Researcher: A histidine on a strand of the target, a DUF3168 domain-containing protein, sits amid the site, within reach of both the first and third helices of a 94-residue minibinder.

The target sequence is: MAFSIIQALIEWLPGEIGVPAHDAPPDPRPRRFATVERVGGESAVGIDRPVLAVQLWAPSNAEAEELALECREALNLRAASIPRVHGAHASSPVSFPDPDSRSARYQITVRATTQ

The starting binder is: SELFDLKDVLEFFDEVFNQNYNSFKNFGASEKLLKDFLKAKKDLLKEIKDFAKKHSGDGGKTIKKKDLEKFRDKAQKIMVYFIKEVEKEIKARQ

Folding the sequences together gives this model.
Amino acid sequence: MAFSIIQALIEWLPGEIGVPAHDAPPDPRPRRFATVERVGGESAVGIDRPVLAVQLWAPSNAEAEELALECREALNLRAASIPRVHGAHASSPVSFPDPDSRSARYQITVRATTQ
Amino acid sequence: SELFDLKDVLEFFDEVFNQNYNSFKNFGASEKLLKDFLKAKKDLLKEIKDFAKKHSGDGGKTIKKKDLEKFRDKAQKIMVYFIKEVEKEIKARQ
């Protein structure tokens, strides 16, 4: 089975930021949660450099931004503790509202190095 | 068994350590802790080179997958140690 950075983050993020994580918004939605998707990246022999979008969803902009800052800290400081993950760099959060929902949303871009 | 070029392996670990160095620096790790981390990096890269020269059949140009995995595990133990040390320094400033 090939390593999936998406599955690794879905399993790891809840313990780090206290909200569930998914690869798409679940139905029904929790009040606060994260979504993770791969948006790019390059592979070399035995090394993957995925680029990920992580969205933090919450009822208010302040809560969503706070979750995004916690997520960024967890990724920037602690991602190398995840098996098969050697490091990550997460951007400053950007407000990324969803016009269809009552939830606020912030997005961070994450560049990871995995094997 | 799959073989990896030593040059590519060393570049991988160099990148991984530099990424984490920059992260630790941005979190305010002390100069001593950053220096100790760079020493751990240097020591690991030397160990990988020395291992390849002793144990490859090609004069140290390649590394087998299982040995690469061993060095990955060693690097991860180094990262976990330094993550904890950085967290201690951050906590001590609060």
């Amino acid at each position: 089975m090939a390593f999936s950075i998406i599955q690794a983050l879905i399993e790891w993020l809840p313990g780090e930021i206290g909200v569930p994580a998914h690869d798409a918004p679940p139905d029904p939605r929790p009040r606060r949660f994260a979504t993770v998707e791969r948006v790019g990246g390059e592979s070399a022999v035995g090394i993957d450099r995925p680029v990920l979008a992580v969205q933090l969803w919450a009822p208010s902009n302040a809560e969503a931004e706070e979750l995004a800052l916690e997520c960024r800290e967890a990724l920037n400081l602690r991602a190398a503790s995840i098996p098969r993950v050697h490091g990550a760099h997460a951007s400053s959060p950007v407000s990324f509202p969803d016009p269809d929902s009552r939830s606020a949303r912030y997005q961070i871009t994450v560049r990871a190095t995995t094997q | 068994s799959e073989l990896f070029d030593l040059k590519d392996v060393l570049e991988f670990f160099d990148e991984v350590f530099n990424q984490n160095y920059n992260s630790f620096k941005n979190f305010g790790a002390s100069e001593k802790l950053l220096k100790d981390f760079l020493k751990a990096k240097k020591d690991l890269l030397k160990e990988i080179k020395d291992f390849a020269k002793k144990h490859s059949g090609d004069g140290g140009k390649t590394i087998k997958k299982k040995d690469l995995e061993k060095f990955r595990d060693k690097a991860q133990k180094i990262m976990v140690y330094f993550i904890k040390e950085v967290e201690k320094e951050i906590k001590a400033r609060q």

Modeller: That is target H86. Every structure and binding effect we discuss is computed, and none is measured.

Researcher: The first round mutates the binder with F24→N. The phenylalanine, in the first helix, rests against target L77. What happens?

Modeller: It scores below the starting design, which remains the running best. No reliable pose emerges, but the loss of hydrophobic cover for target L77 is a plausible cause.

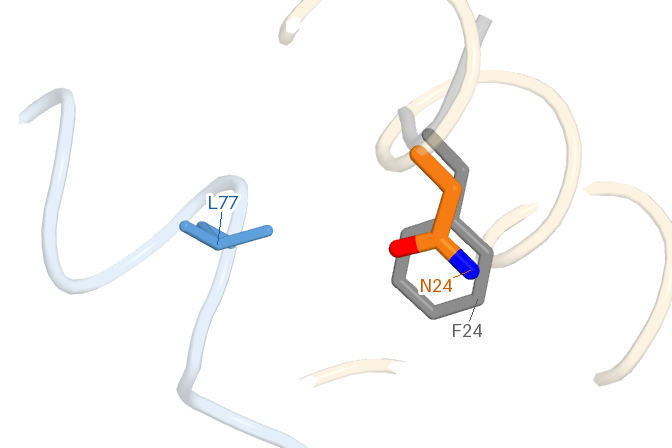
F24→N is shown by target L77, with the old side chain gray, the new one orange and the target blue. The close-ups each come from a single predicted structure, whose polar contacts are dashed; some don't hold up in repeat predictions, and the text doesn't count them.

Researcher: What about N20→Q + F24→S + Q76→N? Binder N20 hydrogen-bonds to the backbone of target H86, F24 touches target L77, and Q76, in the third helix, bonds to the target backbone at A80 and I82.

Modeller: Predicted affinity decreases, and the placement is uncertain. Changing an amide's reach could spoil backbone bonds, though no mutation can be blamed individually.

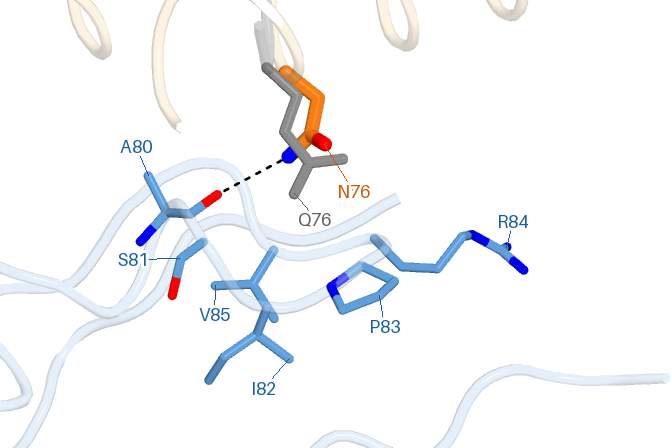
Q76→N is shown with target A80 through V85.

Researcher: Next is F12→N + S23→Q + I83→Y. Binder F12 lies against target I47, H86 and T113, S23 bonds to the backbone of target N76, and I83 touches target R78 and A80.

Modeller: Predicted affinity increases greatly, making this the running best. N12 bonds to the backbone of target V45 while touching I47. Q23 bonds to the backbone of target A88 and leans on H89. Y83 covers target L77, A80 and G87. Elsewhere, binder Q19 gains a bond to target T113 and Q76 to the backbone of target R84, while F24 leaves target L77. Pairing amides with exposed backbone probably helps, but this round cannot divide the credit.

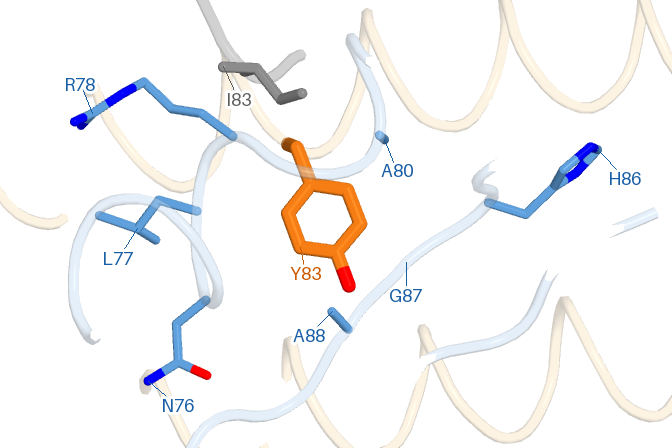
I83→Y is shown with target residues including L77, R78, A80 and G87.

Researcher: On that new design, Q19→R replaces the first-helix glutamine bonded to target T113. How does it fare?

Modeller: It scores above the running best and is carried forward. R19 sits near target R49, a like charge, so its own contacts don't explain the gain. The effect may be indirect: binder Q23 adds a hydrogen bond to target N76, and Q76 now touches target H86.

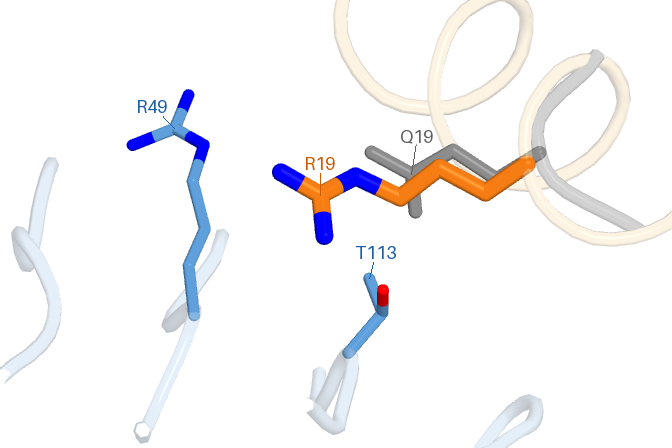
Q19→R is shown with target R49 and T113.

Researcher: Then R19→N + Q23→L + R72→N? Binder R19 neighbours target R49, and Q23 bonds to target N76, H89 and the A88 backbone. R72, in the third helix, bonds to the backbone of target G46 and touches Q115.

Modeller: The combination is expected to reduce affinity sharply, and its pose is unresolved. Leucine cannot make glutamine's side-chain hydrogen bonds, which may be part of the cost.

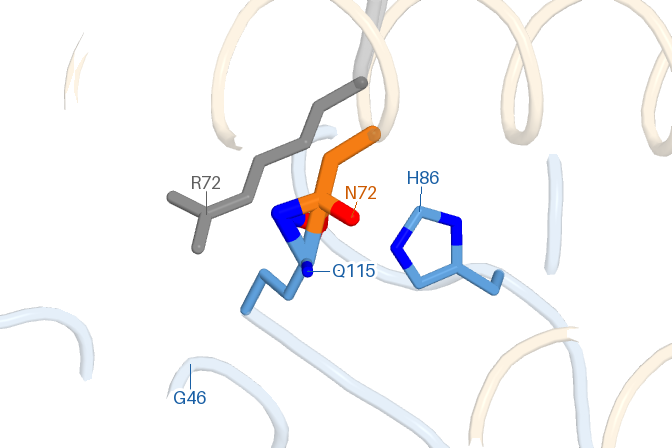
R72→N is shown with target G46, H86 and Q115.

Researcher: How about N12→F + Q23→A + Y83→I? These binder positions meet the target at V45 and I47, at N76, A88 and H89, and at L77 and A80, respectively.

Modeller: It scores far below the running best, with no dependable placement. Each replacement removes a polar group, so lost hydrogen bonding is a reasonable guess.

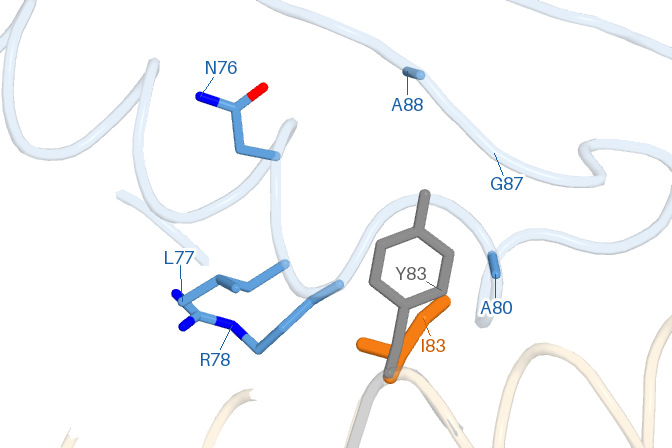
Y83→I is overlaid on the earlier pose, near target L77, R78 and A80.

Researcher: Take F13→Y + Q23→F + E87→I. Binder F13 only grazes target Q115, and Q23 has its bonds around target H89. E87, in the third helix, forms a salt bridge with target R78, touches L77 and lies near the like-charged E73.

Modeller: Predicted affinity decreases steeply. The new contacts are uncertain, but phenylalanine and isoleucine can supply neither those hydrogen bonds nor the salt bridge, which probably matters.

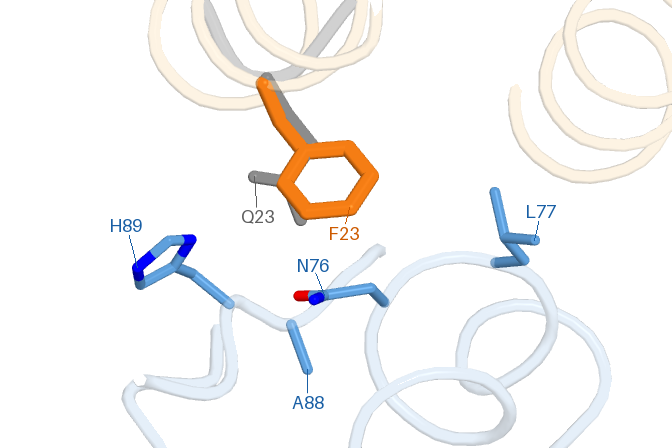
Q23→F is overlaid on the earlier pose, beside target N76, L77, A88 and H89.

Researcher: N12→F + R19→Q + Q23→S changes the first-helix residues facing target V45, R49 and H89, respectively. What follows?

Modeller: A large decrease in predicted affinity, and no settled pose. This variant is the starting binder with only Y83 added, so the tyrosine seems unable to sustain the gains by itself.

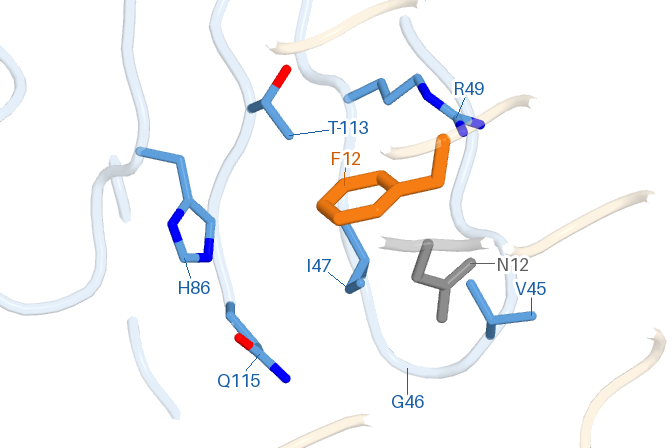
N12→F is shown with target residues including V45, I47 and H86.

Researcher: And N12→F + R19→N + Q76→F? Binder N12 bonds to target V45, and R19 is near target R49. Q76 bonds to the target backbone at A80, I82 and R84, and touches P83 and H86.

Modeller: That scores far below the running best and cannot be placed reliably. A phenyl ring cannot replace an amide's backbone bonds, a possible problem at both binder positions 12 and 76.

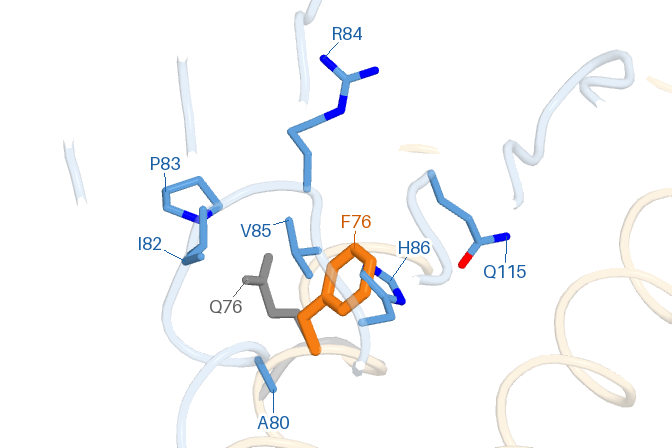
Q76→F is overlaid on the earlier pose, near target A80, I82, P83 and R84.

Researcher: What of F4→D + N20→R + E87→I? F4, on a binder strand, contacts target V45, N20 bonds to the backbone of target H86, and E87 pairs with target R78.

Modeller: Together they are expected to reduce affinity greatly. Without a trustworthy pose, I can only suggest that disturbing a hydrophobic contact, a backbone bond and a salt bridge at once is too costly.

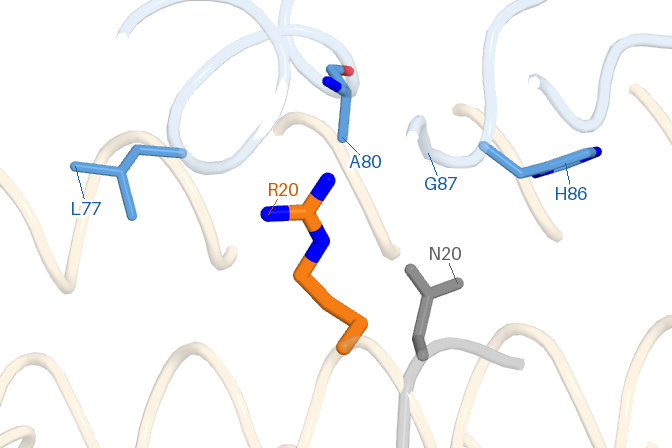
N20→R is shown with target L77, A80, H86 and G87.

Researcher: Now N12→F alone, replacing the asparagine that bonds to the backbone of target V45 and touches I47.

Modeller: Predicted affinity decreases sharply. F12 still touches target I47, but the backbone bond is gone, and binder Q76 and V80 lose contact with target H86 and A80, respectively. This isolates position 12 and suggests that the target loop prefers a small hydrogen-bonding partner there to hydrophobic bulk.

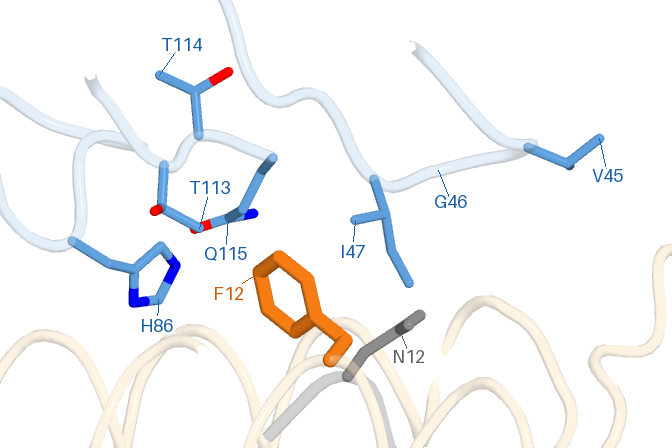
N12→F is shown with target residues including V45, G46 and I47.

Researcher: And Q23→S alone? That glutamine bonds to target N76, H89 and the A88 backbone.

Modeller: Serine scores far below it, leaving the pose in doubt. It is polar too, but probably too short to span the target's helix and strand as glutamine does.

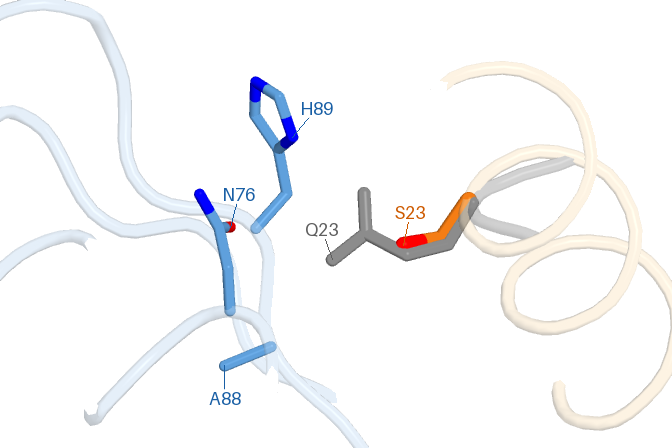
Q23→S is overlaid on the earlier pose, beside target N76, A88 and H89.

Researcher: R72→F + Q76→F + E87→D runs along the third helix. The old residues meet target G46 and Q115, the target backbone around I82, and target R78, respectively.

Modeller: Predicted affinity decreases greatly, with no clear docking arrangement. Losing the amide of binder Q76 could contribute, as could shortening the acid that reaches target R78.

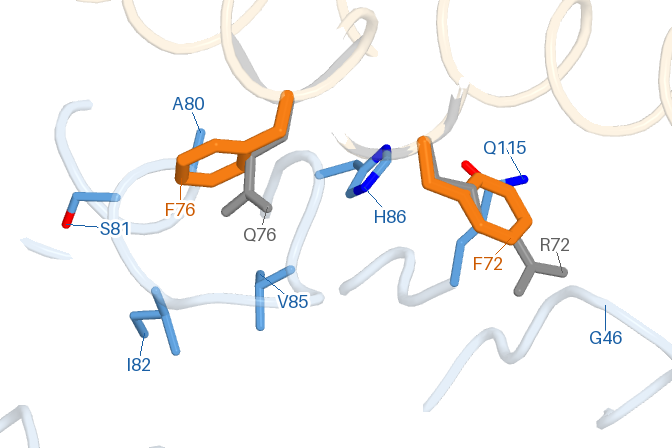
R72→F + Q76→F is overlaid on the earlier pose, near target G46, A80, I82 and H86.

Researcher: What does R19→M do, given that the arginine lies near the positive charge of target R49?

Modeller: It is expected to reduce affinity. M19 settles against target G87 and T113, while binder Q23 loses its bond to target N76. Removing a like charge would ordinarily seem helpful, so the local contacts leave the preference for arginine unexplained.

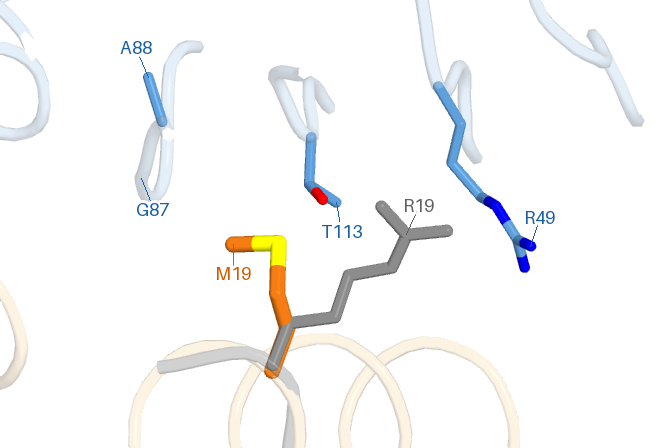
R19→M is shown with target R49, G87, A88 and T113.

Researcher: How about R72→F by itself? The arginine bonds to the backbone of target G46 and rests on Q115.

Modeller: Predicted affinity is essentially unchanged, and the running best keeps arginine. The ring lies against target G46, I47, H86 and Q115, and binder V16 gains contact with target I47 and T113, so packing may offset the lost bond. Binder Q23 loses its bond to target N76 here too, which cautions against treating that bond as decisive.

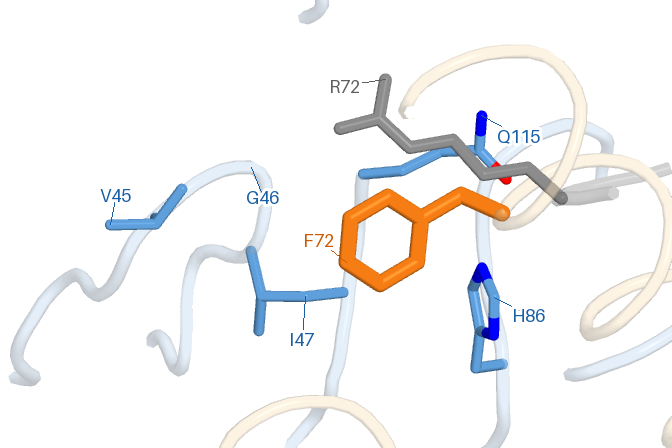
R72→F is shown with target V45, G46, I47, H86 and Q115.

Researcher: Next, Y83→D, where the tyrosine covers target L77 and A80.

Modeller: Aspartate scores far below tyrosine and yields no convincing pose. A short, charged side chain is probably a poor partner for that hydrophobic patch of target helix.

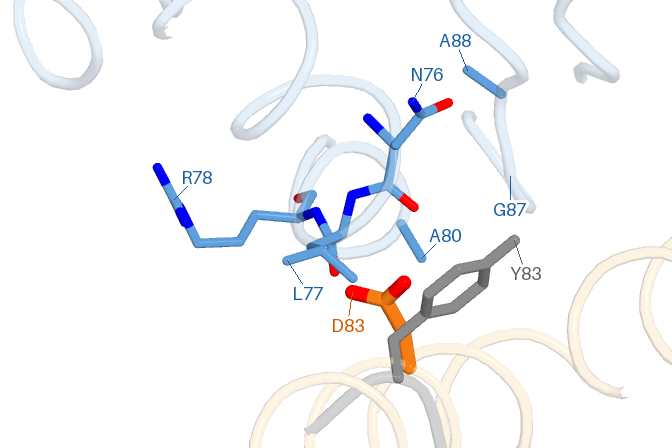
Y83→D is overlaid on the earlier pose, near target L77, R78 and A80.

Researcher: Consider N12→F + F27→K + R72→H. Binder N12 meets target V45 and I47, F27 lies on target N76 and L77, and R72 meets target G46 and Q115.

Modeller: A large reduction in affinity is expected, and the geometry is uncertain. N12→F is very costly alone, so this says little about the other mutations.

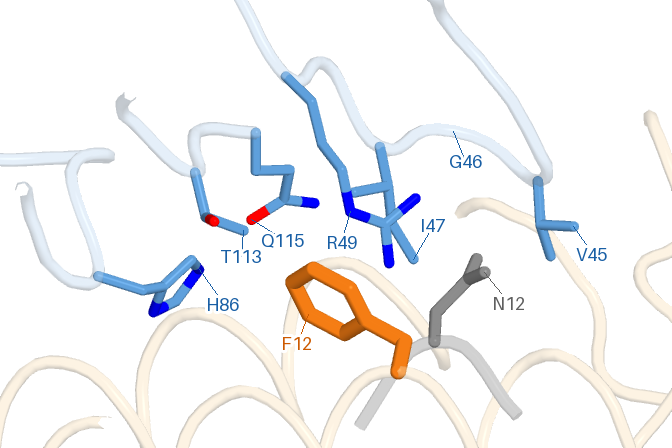
N12→F is shown with target residues including V45, I47 and T113.

Researcher: What about E87→T? The glutamate pairs with target R78 and touches L77, but also sits near the negative charge of target E73.

Modeller: Predicted affinity decreases steeply. T87 makes no lasting contact with the target, and binder Q23, Q76 and V80 each lose a contact. The salt bridge and packing apparently outweigh any repulsion from target E73.

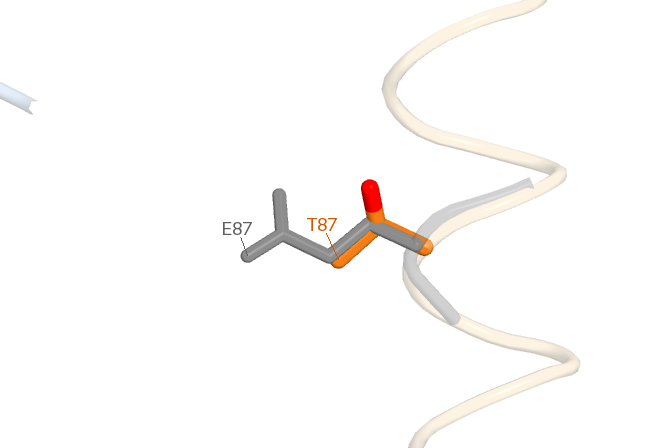
E87→T is shown with the old binder overlaid on the new pose and no target residue close enough to draw.

Researcher: And N12→Q + R72→H + Y83→N? Binder N12 and R72 bond to the target backbone at V45 and G46, respectively, and Y83 covers target L77 and A80.

Modeller: It scores far below the running best. Q12 touches target I47 without the V45 bond, and N83 keeps only target L77. H72 retains the bond to target G46 and adds one to H86, but binder N20 loses its bond to that histidine's backbone. The losses plausibly outweigh the gains, though their shares are unknown.

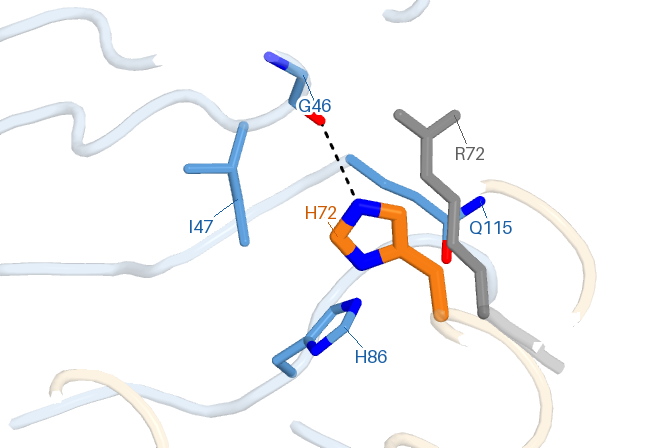
R72→H is shown with target G46, I47, H86 and Q115.

Researcher: Which design is best overall?

Modeller: The one carrying F12→N + Q19→R + S23→Q + I83→Y, which scores far above the start and has a confidently predicted interface.

Its sequence is: SELFDLKDVLENFDEVFNRNYNQFKNFGASEKLLKDFLKAKKDLLKEIKDFAKKHSGDGGKTIKKKDLEKFRDKAQKIMVYFYKEVEKEIKARQ

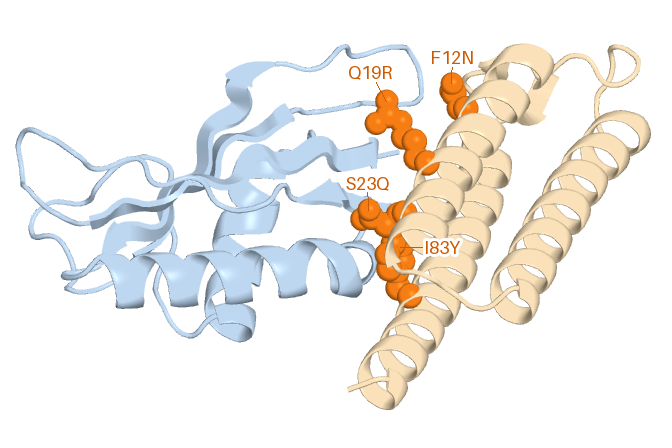
The final complex shows the target in pale blue and the binder in pale orange, with side chains that differ from the start as orange spheres.

Researcher: So what does this target want from a binder?

Modeller: The predictions favor amides that reach its exposed backbone, supported by hydrophobic packing and a salt bridge. Single mutations give the clearest case for binder N12 at target V45, Q23 at target A88 and H89, Y83 over target L77 and A80, and E87 beside target R78. Binder R19 is preferred to glutamine or methionine for unclear reasons, while position 72 accepts arginine or phenylalanine.

Binder N20 and Q76 also bond to target backbone, and F4 and F27 cover target V45 and L77, but these change only in combinations, so their importance is less certain. The predictions argue against a bulky ring at binder position 12, a short side chain at 23, a small acid at 83, and giving up the glutamate at 87.